The target is a heme NO-binding domain-containing protein from a Myxococcales bacterium: MLWAYRAFLMERGYLESVLTRLSDRNRTLLASDDLPSWVDVESFNEAIAAVFDVGGMRLVRDLGAYIADLLVDTRQEPDMEQALERCAKLVSELTSGFQVHFEPLRRVAGRIYIRSVAARQSELAAEAWGAAIERVLQRNCQRAWTLTEDLFEDRGGSTLSVLCDWKRATAAAPDSQRIFAA

The starting design is a 63-residue minibinder: LAIKKKVEIKDDDGKIVYEIFIDAYDNFEPGKNAILIEINIYKYDEDTDTAEFLAEIEIEIPV

Computed backbone of the complex, before any changes:
Amino acid sequence: MLWAYRAFLMERGYLESVLTRLSDRNRTLLASDDLPSWVDVESFNEAIAAVFDVGGMRLVRDLGAYIADLLVDTRQEPDMEQALERCAKLVSELTSGFQVHFEPLRRVAGRIYIRSVAARQSELAAEAWGAAIERVLQRNCQRAWTLTEDLFEDRGGSTLSVLCDWKRATAAAPDSQRIFAA
Amino acid sequence: LAIKKKVEIKDDDGKIVYEIFIDAYDNFEPGKNAILIEINIYKYDEDTDTAEFLAEIEIEIPV
């Protein structure tokens, strides 16, 4: 987790700007050559807030997607429900601060629960999780969309409930277009 | 912080023909007092649960 966070900031040219926003503890951890594989929830919340302060919501969501791309490989999973179940299990095994559970609802919809064990995760952390989930889904789908349904206190921590909606792609239409308005 | 809506457009038989996803973000960029609205439009086949991307519209609204 921390090495992906550092790599993202280095690639985007934001590492120094973000370091000035962090506590001495987190700054020292990010400067270390021996980065830990897990992050407590309070350090995670601070890390996300520092990214928000530097690059706004766009950079927070970009971080979530970047971490998903580096840490999760679902391209070999043709069934998106199985891909999401595998990702939930992987995150639960790789982190000590988070437990992730996937609940299928329909063939192209499900719900993901993200529990932070010892402290409440922030609303900014919820946005990063949403972007990460969307990115996992987008690898095999034309559209992936998430909605944060709720974030509530749960057993000394919090539970984030995320609704997921995805669609399997047909071949992209040759006339598809992108429109910008100012 | 984000406000998100999904809109389903149905034909006369009640089948979904289009899906429109509207995502609105405040504070999307520091120093920029604007709301970012991203609209993504898909043609949807309810019988196969497949979608075709039609358009993406991105709007910045100064505040």

The site spans a helical patch on the target around M57, R58 and R61, a sheet surface bearing R143, W145 and K167, and a stretch near the C-terminus that pairs with the binder's fourth strand. All structures and effects on binding are computed, and none has been tested experimentally. Each trial alters the parent sequence, the best binder design so far.

## Trial 1

Binder A2 hydrogen-bonds through its backbone to target E127, and binder F21 rests on target R143 and W145. Is A2→D + F21→Y predicted to be neutral for binding?

Yes, roughly neutral, so the parent sequence stays. Y21 hydrogen-bonds to target D165 and K167, but D2 brings a negative charge near E127. The effects may cancel.

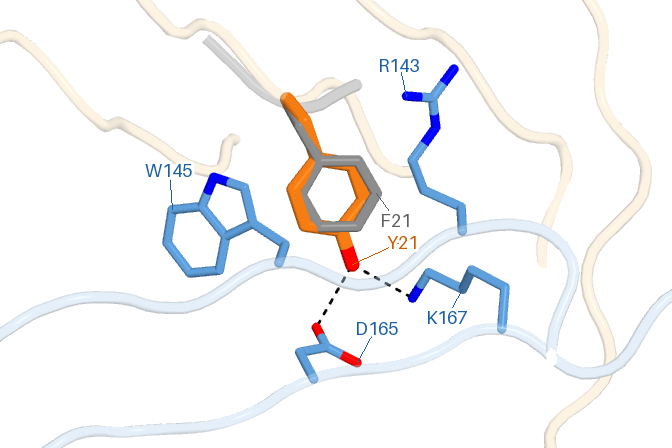
F21→Y beside target R143, W145, D165 and K167, with the old side chain gray, the new one orange and target residues blue. Each close-up shows one of several predicted models, with close polar atoms joined by dashes; only those that persist from model to model count as bonds in the text.

## Trial 2

Binder Y25 lies against target M57 and R61, and binder F53 against target Q142 and S176. Does Y25→F + F53→E make a weaker binder in the model?

No, a stronger one is predicted, and both changes are kept. F25 adds contact with target R58, while E53 only grazes A172 and A173. A ring without a hydroxyl may fit the helical patch better, though either change could be responsible.

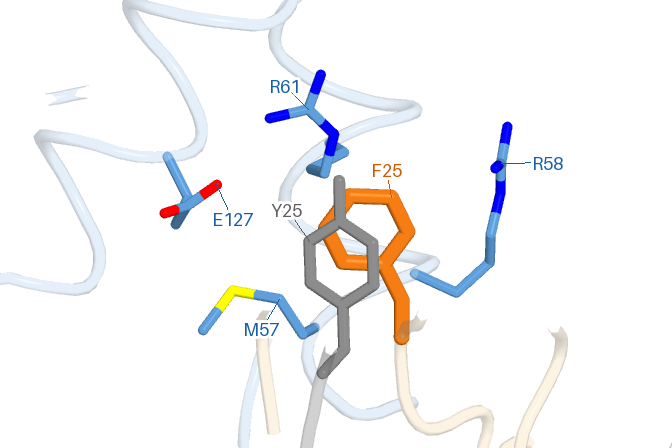
Y25→F with target M57, R58 and R61.

## Trial 3

Binder I39, in the third strand, makes no lasting target contact. Would you class I39→F as enhancing, reducing or neutral for predicted affinity?

Sharply reducing, and it is discarded. The model finds no reliable bound arrangement, so contacts cannot explain the result. The larger ring may disrupt the binder's own fold.

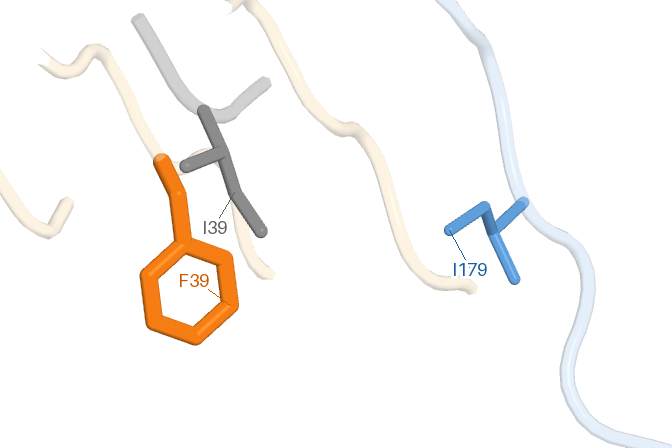
I39→F with target I179.

## Trial 4

Binder Y44, also in the third strand, leans on target K167. Is Y44→D a neutral change for modelled binding?

No, it is predicted to be beneficial and joins the parent sequence. D44 keeps the contact and adds a salt bridge to K167, so charge pairing probably serves this lysine better than a ring does. Binder E38 and E58 also gain bridges, to target R58 and R178.

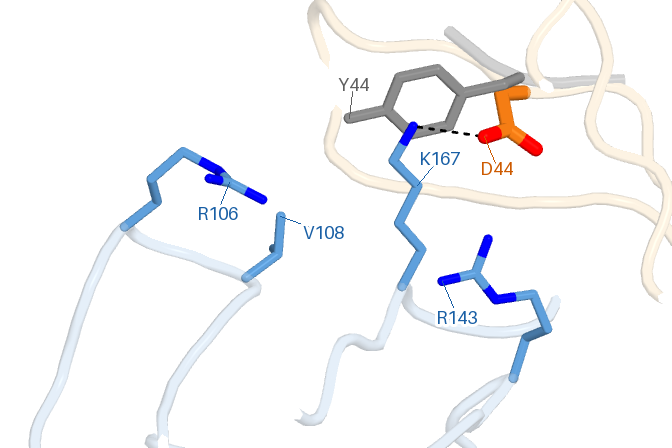
Y44→D with target R143 and K167.

## Trial 5

Binder L1 brushes target F52 and M57, and binder N27 sits against target R58. Might L1→F + N27→Q weaken predicted binding?

Yes, and neither change is kept. Both new residues touch the same partners as before, leaving the cause unclear. Binder E29 and P30 do lose their contacts with target R12 and Y14, which may contribute.

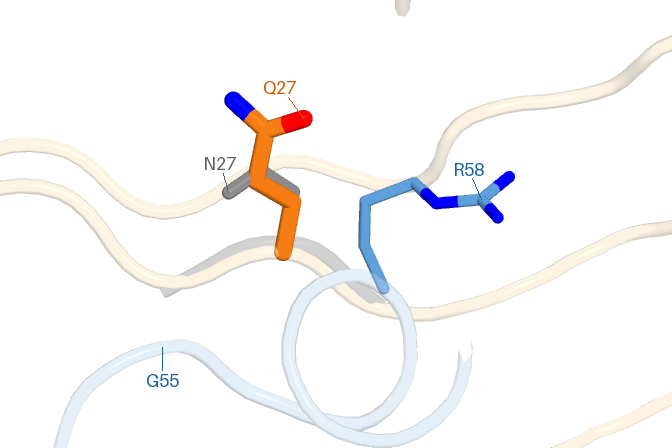
N27→Q with target G55 and R58.

## Trial 6

Binder I16 sits in a loop without a consistent target partner. Is I16→V expected to enhance affinity, reduce it or leave it alone?

The prediction is essentially neutral, and the parent sequence stands. V16 only skims target K167, so trimming one carbon here probably matters little.

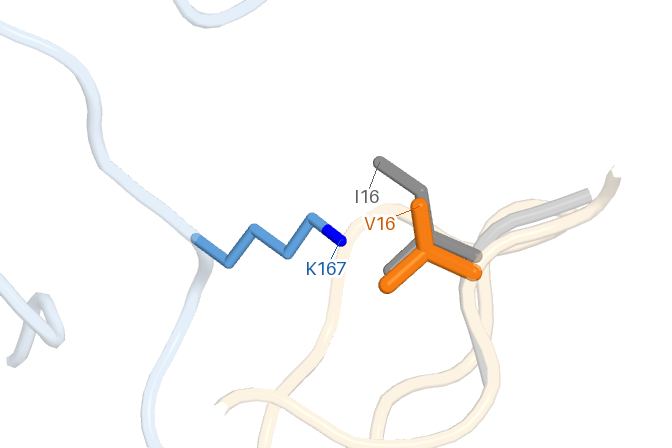
I16→V with target K167.

## Trial 7

Binder K4, in the first strand, forms a salt bridge with target E134, touches W145 and hydrogen-bonds to the T146 backbone, close to the positive R61. Is K4→R neutral for predicted binding?

No, it is detrimental, and lysine stays. R4 keeps the bridge and hydrogen bond but leaves W145 and presses against target R61. Crowding two arginines together is a plausible cost.

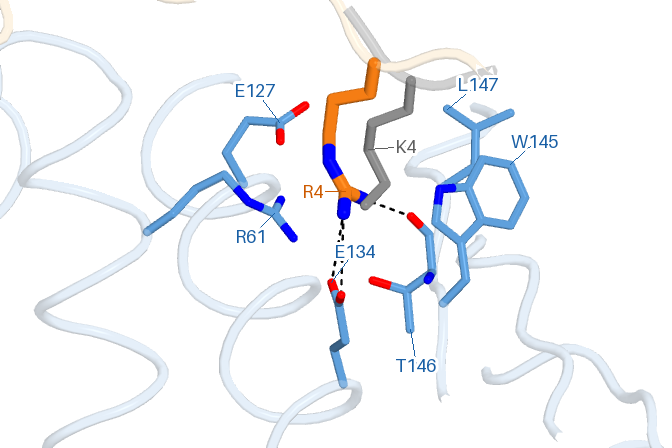
K4→R with target R61, E134, W145 and T146.

## Trial 8

Binder F25 contacts target M57, R58 and R61, while binder T50 contacts target R168 and T170. Does F25→Y + T50→D give a weaker binder?

Yes, a much weaker one is predicted, and the pair is dropped. Y25 loses target R58, D50 loses R168, and backbone bonding to M57 passes from binder D26 to N27 and F28. This fits a preference for phenylalanine at 25, but D50 may share the blame.

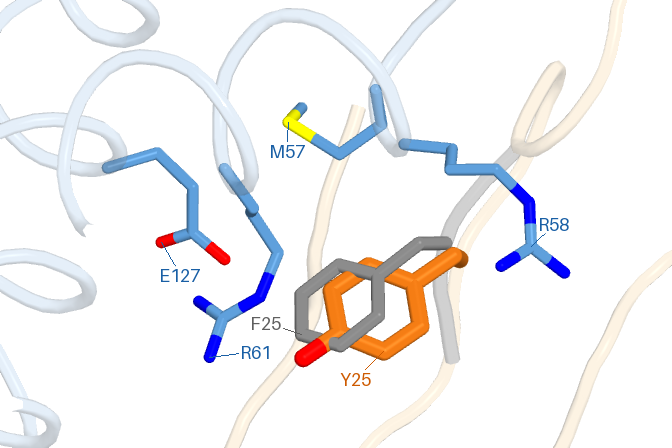
F25→Y with target M57, R58 and R61.

## Trial 9

Binder F25 sits on target M57 and two arginines, R58 and R61. How would you classify F25→E: affinity-enhancing, affinity-reducing or neutral?

Affinity-reducing in the prediction, so F25 remains. E25 forms salt bridges with both arginines, while binder E38 loses its bridge to R58. Together with the tyrosine variants, this suggests that a nonpolar ring covering the methionine and the arginine stems is worth more here than charge pairing.

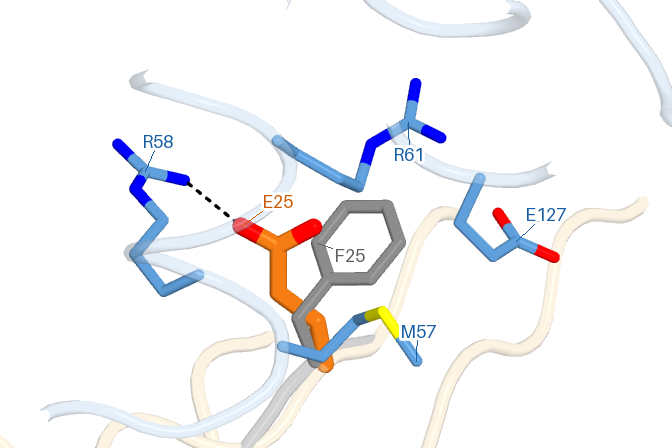
F25→E with target M57, R58 and R61.

## Trial 10

Binder A2 now touches target M57 and E127, while binder K32 has no regular target contact. Is A2→S + K32→G neutral for binding?

No, it is predicted to help, and both changes carry forward. S2 keeps its packing and hydrogen-bonds to target R61 and E127, and binder D23 gains a salt bridge to R61. A small hydroxyl seems suited to these opposite charges, but G32, though it makes no steady contact, could also contribute.

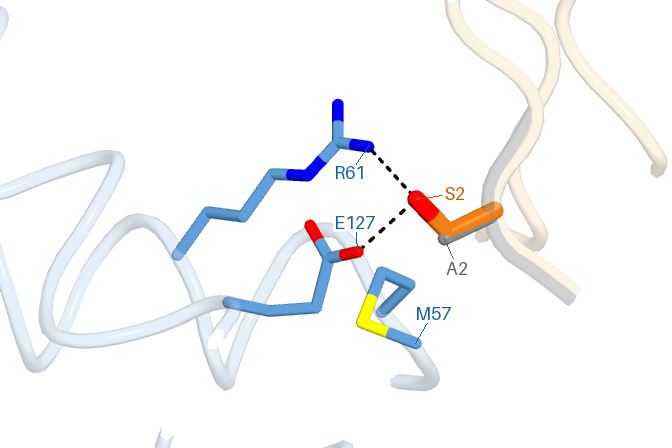
A2→S with target M57, R61 and E127.

## Trial 11

Binder I61, late in the fourth strand, makes glancing contact with target A181. Would I61→K weaken binding in the model?

Yes, predicted binding falls, and I61 stays. K61 actually touches A181 more, while binder L36 loses target R58. The contacts offer no clear explanation, though isoleucine generally favors a strand more than lysine does.

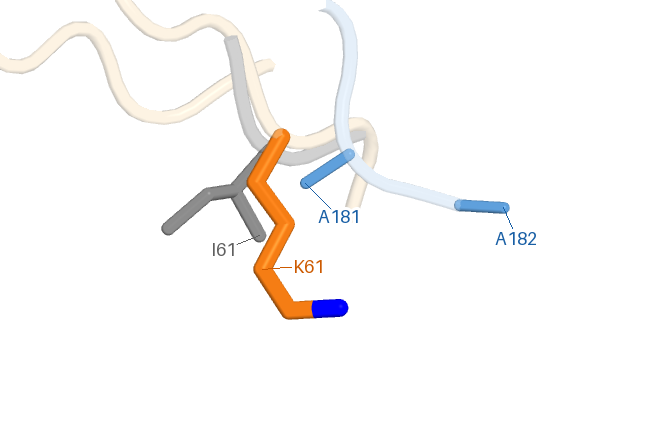
I61→K with target A181 and A182.

## Trial 12

Binder I16 now grazes target K167, and binder L36 rests against target R58. Does I16→F + L36→A raise, lower or preserve predicted affinity?

It lowers it, and the parent sequence is retained. F16 finds no stable partner, and A36 scarcely reaches R58. Lost packing on the arginine is a reasonable explanation, although the changes are not tested separately.

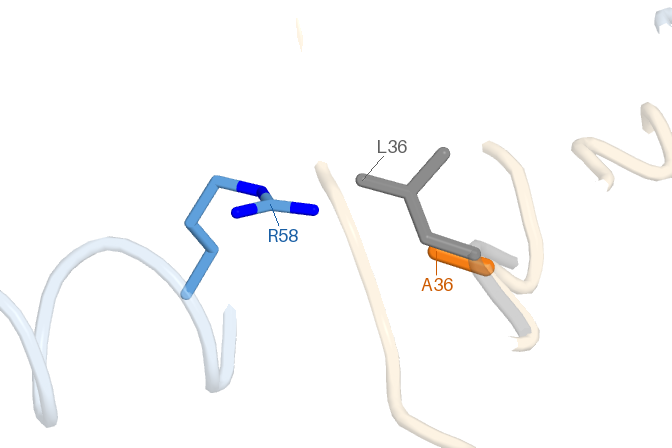
L36→A with target R58.

## Trial 13

Binder T50, in the fourth strand, touches target R168 and T170. Is T50→Y neutral as far as modelled binding goes?

No, it is predicted to be detrimental and is set aside. Y50 keeps R168 but loses T170, the reverse of aspartate in trial 8. Compact, branched threonine may be best shaped to meet both.

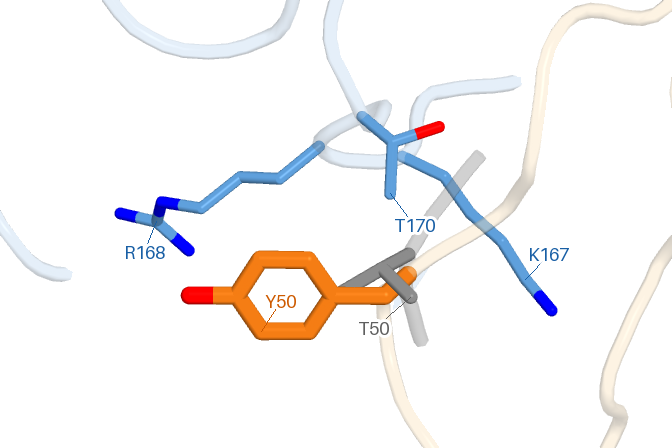
T50→Y with target K167, R168 and T170.

## Trial 14

Binder D49 forms a salt bridge with target R107, touches V108 and pairs with the R168 backbone. Binder E58 pairs with the backbone of target Q177 and I179. Is D49→K + E58→D expected to weaken binding?

Yes, the prediction is weaker, and both changes are rejected. K49 retains only V108, and D58 only I179. Reversing the charge that paired with R107 probably hurts, as may the reduced strand pairing.

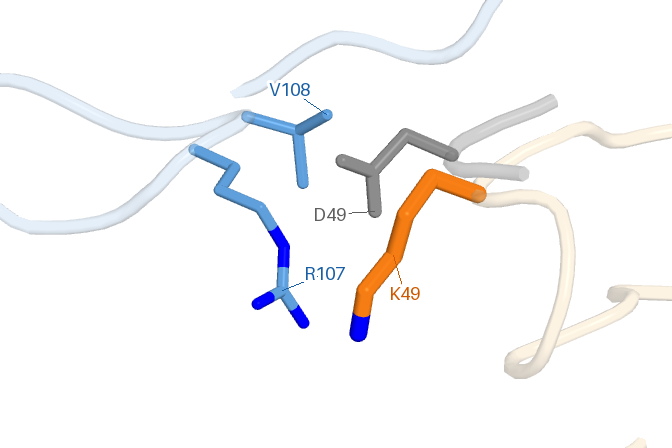
D49→K with target R107 and V108.

## Trial 15

Binder D49 engages target R107, V108 and R168, while binder A55 lightly touches target P174 and D175. Would you call D49→L + A55→E enhancing, reducing or neutral for predicted affinity?

Strongly reducing, so the parent sequence stays. The binder shifts on the target: L49 only brushes D175, E55 has no lasting contact, and binder S2 and D23 lose their bonds to target R61. Both trials that replace D49 lose its salt bridge, suggesting an anchoring role, but each includes a second change.

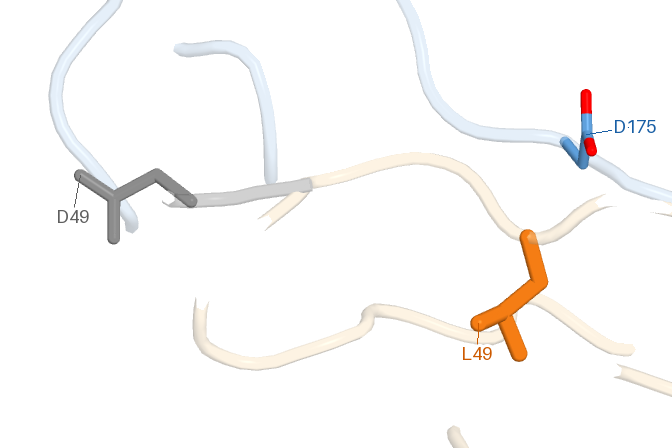
D49→L with target D175, the old binder laid onto the new pose.

## The resulting design

The best design overall comes from trial 10 and carries A2→S + Y25→F + K32→G + Y44→D + F53→E. It is predicted to bind far better than the start, with a confidently modelled interface.

Its sequence is: LSIKKKVEIKDDDGKIVYEIFIDAFDNFEPGGNAILIEINIYKDDEDTDTAEELAEIEIEIPV

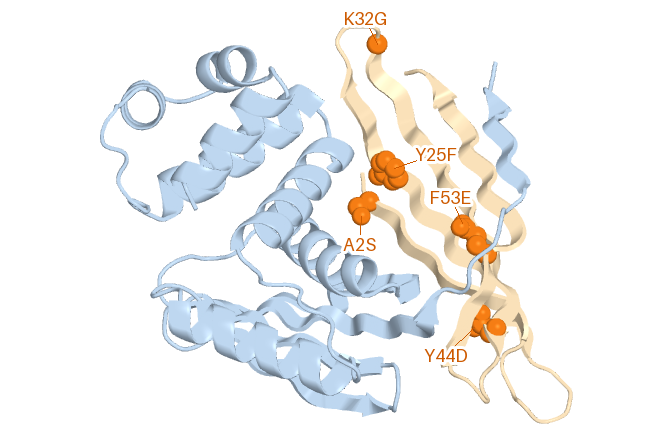
The final complex, with the target pale blue, the binder pale orange and side chains that differ from the start shown as orange spheres.

## What the target wants

At the helical patch, the predictions favor a nonpolar ring at binder position 25, covering target M57, R58 and R61, with leucine at 36 supporting R58. The preferred design also has a small hydrogen-bonding residue at 2, between target R61 and E127, and lysine at 4 for E134.

Further along, they favor acids at binder 44 and 49, paired with target K167 and R107, and threonine at 50 against R168 and T170. The binder's fourth strand, through L54, E56, E58 and E60, pairs with the target backbone from D175 to A181.

The predictions argue against arginine at binder 4, glutamate at 25, phenylalanine at 39, tyrosine at 50 and lysine at 61, and less directly against removing the acid at 49. An added salt bridge appears to help where packing is preserved, as at 44, but seems a poor trade for the ring at 25.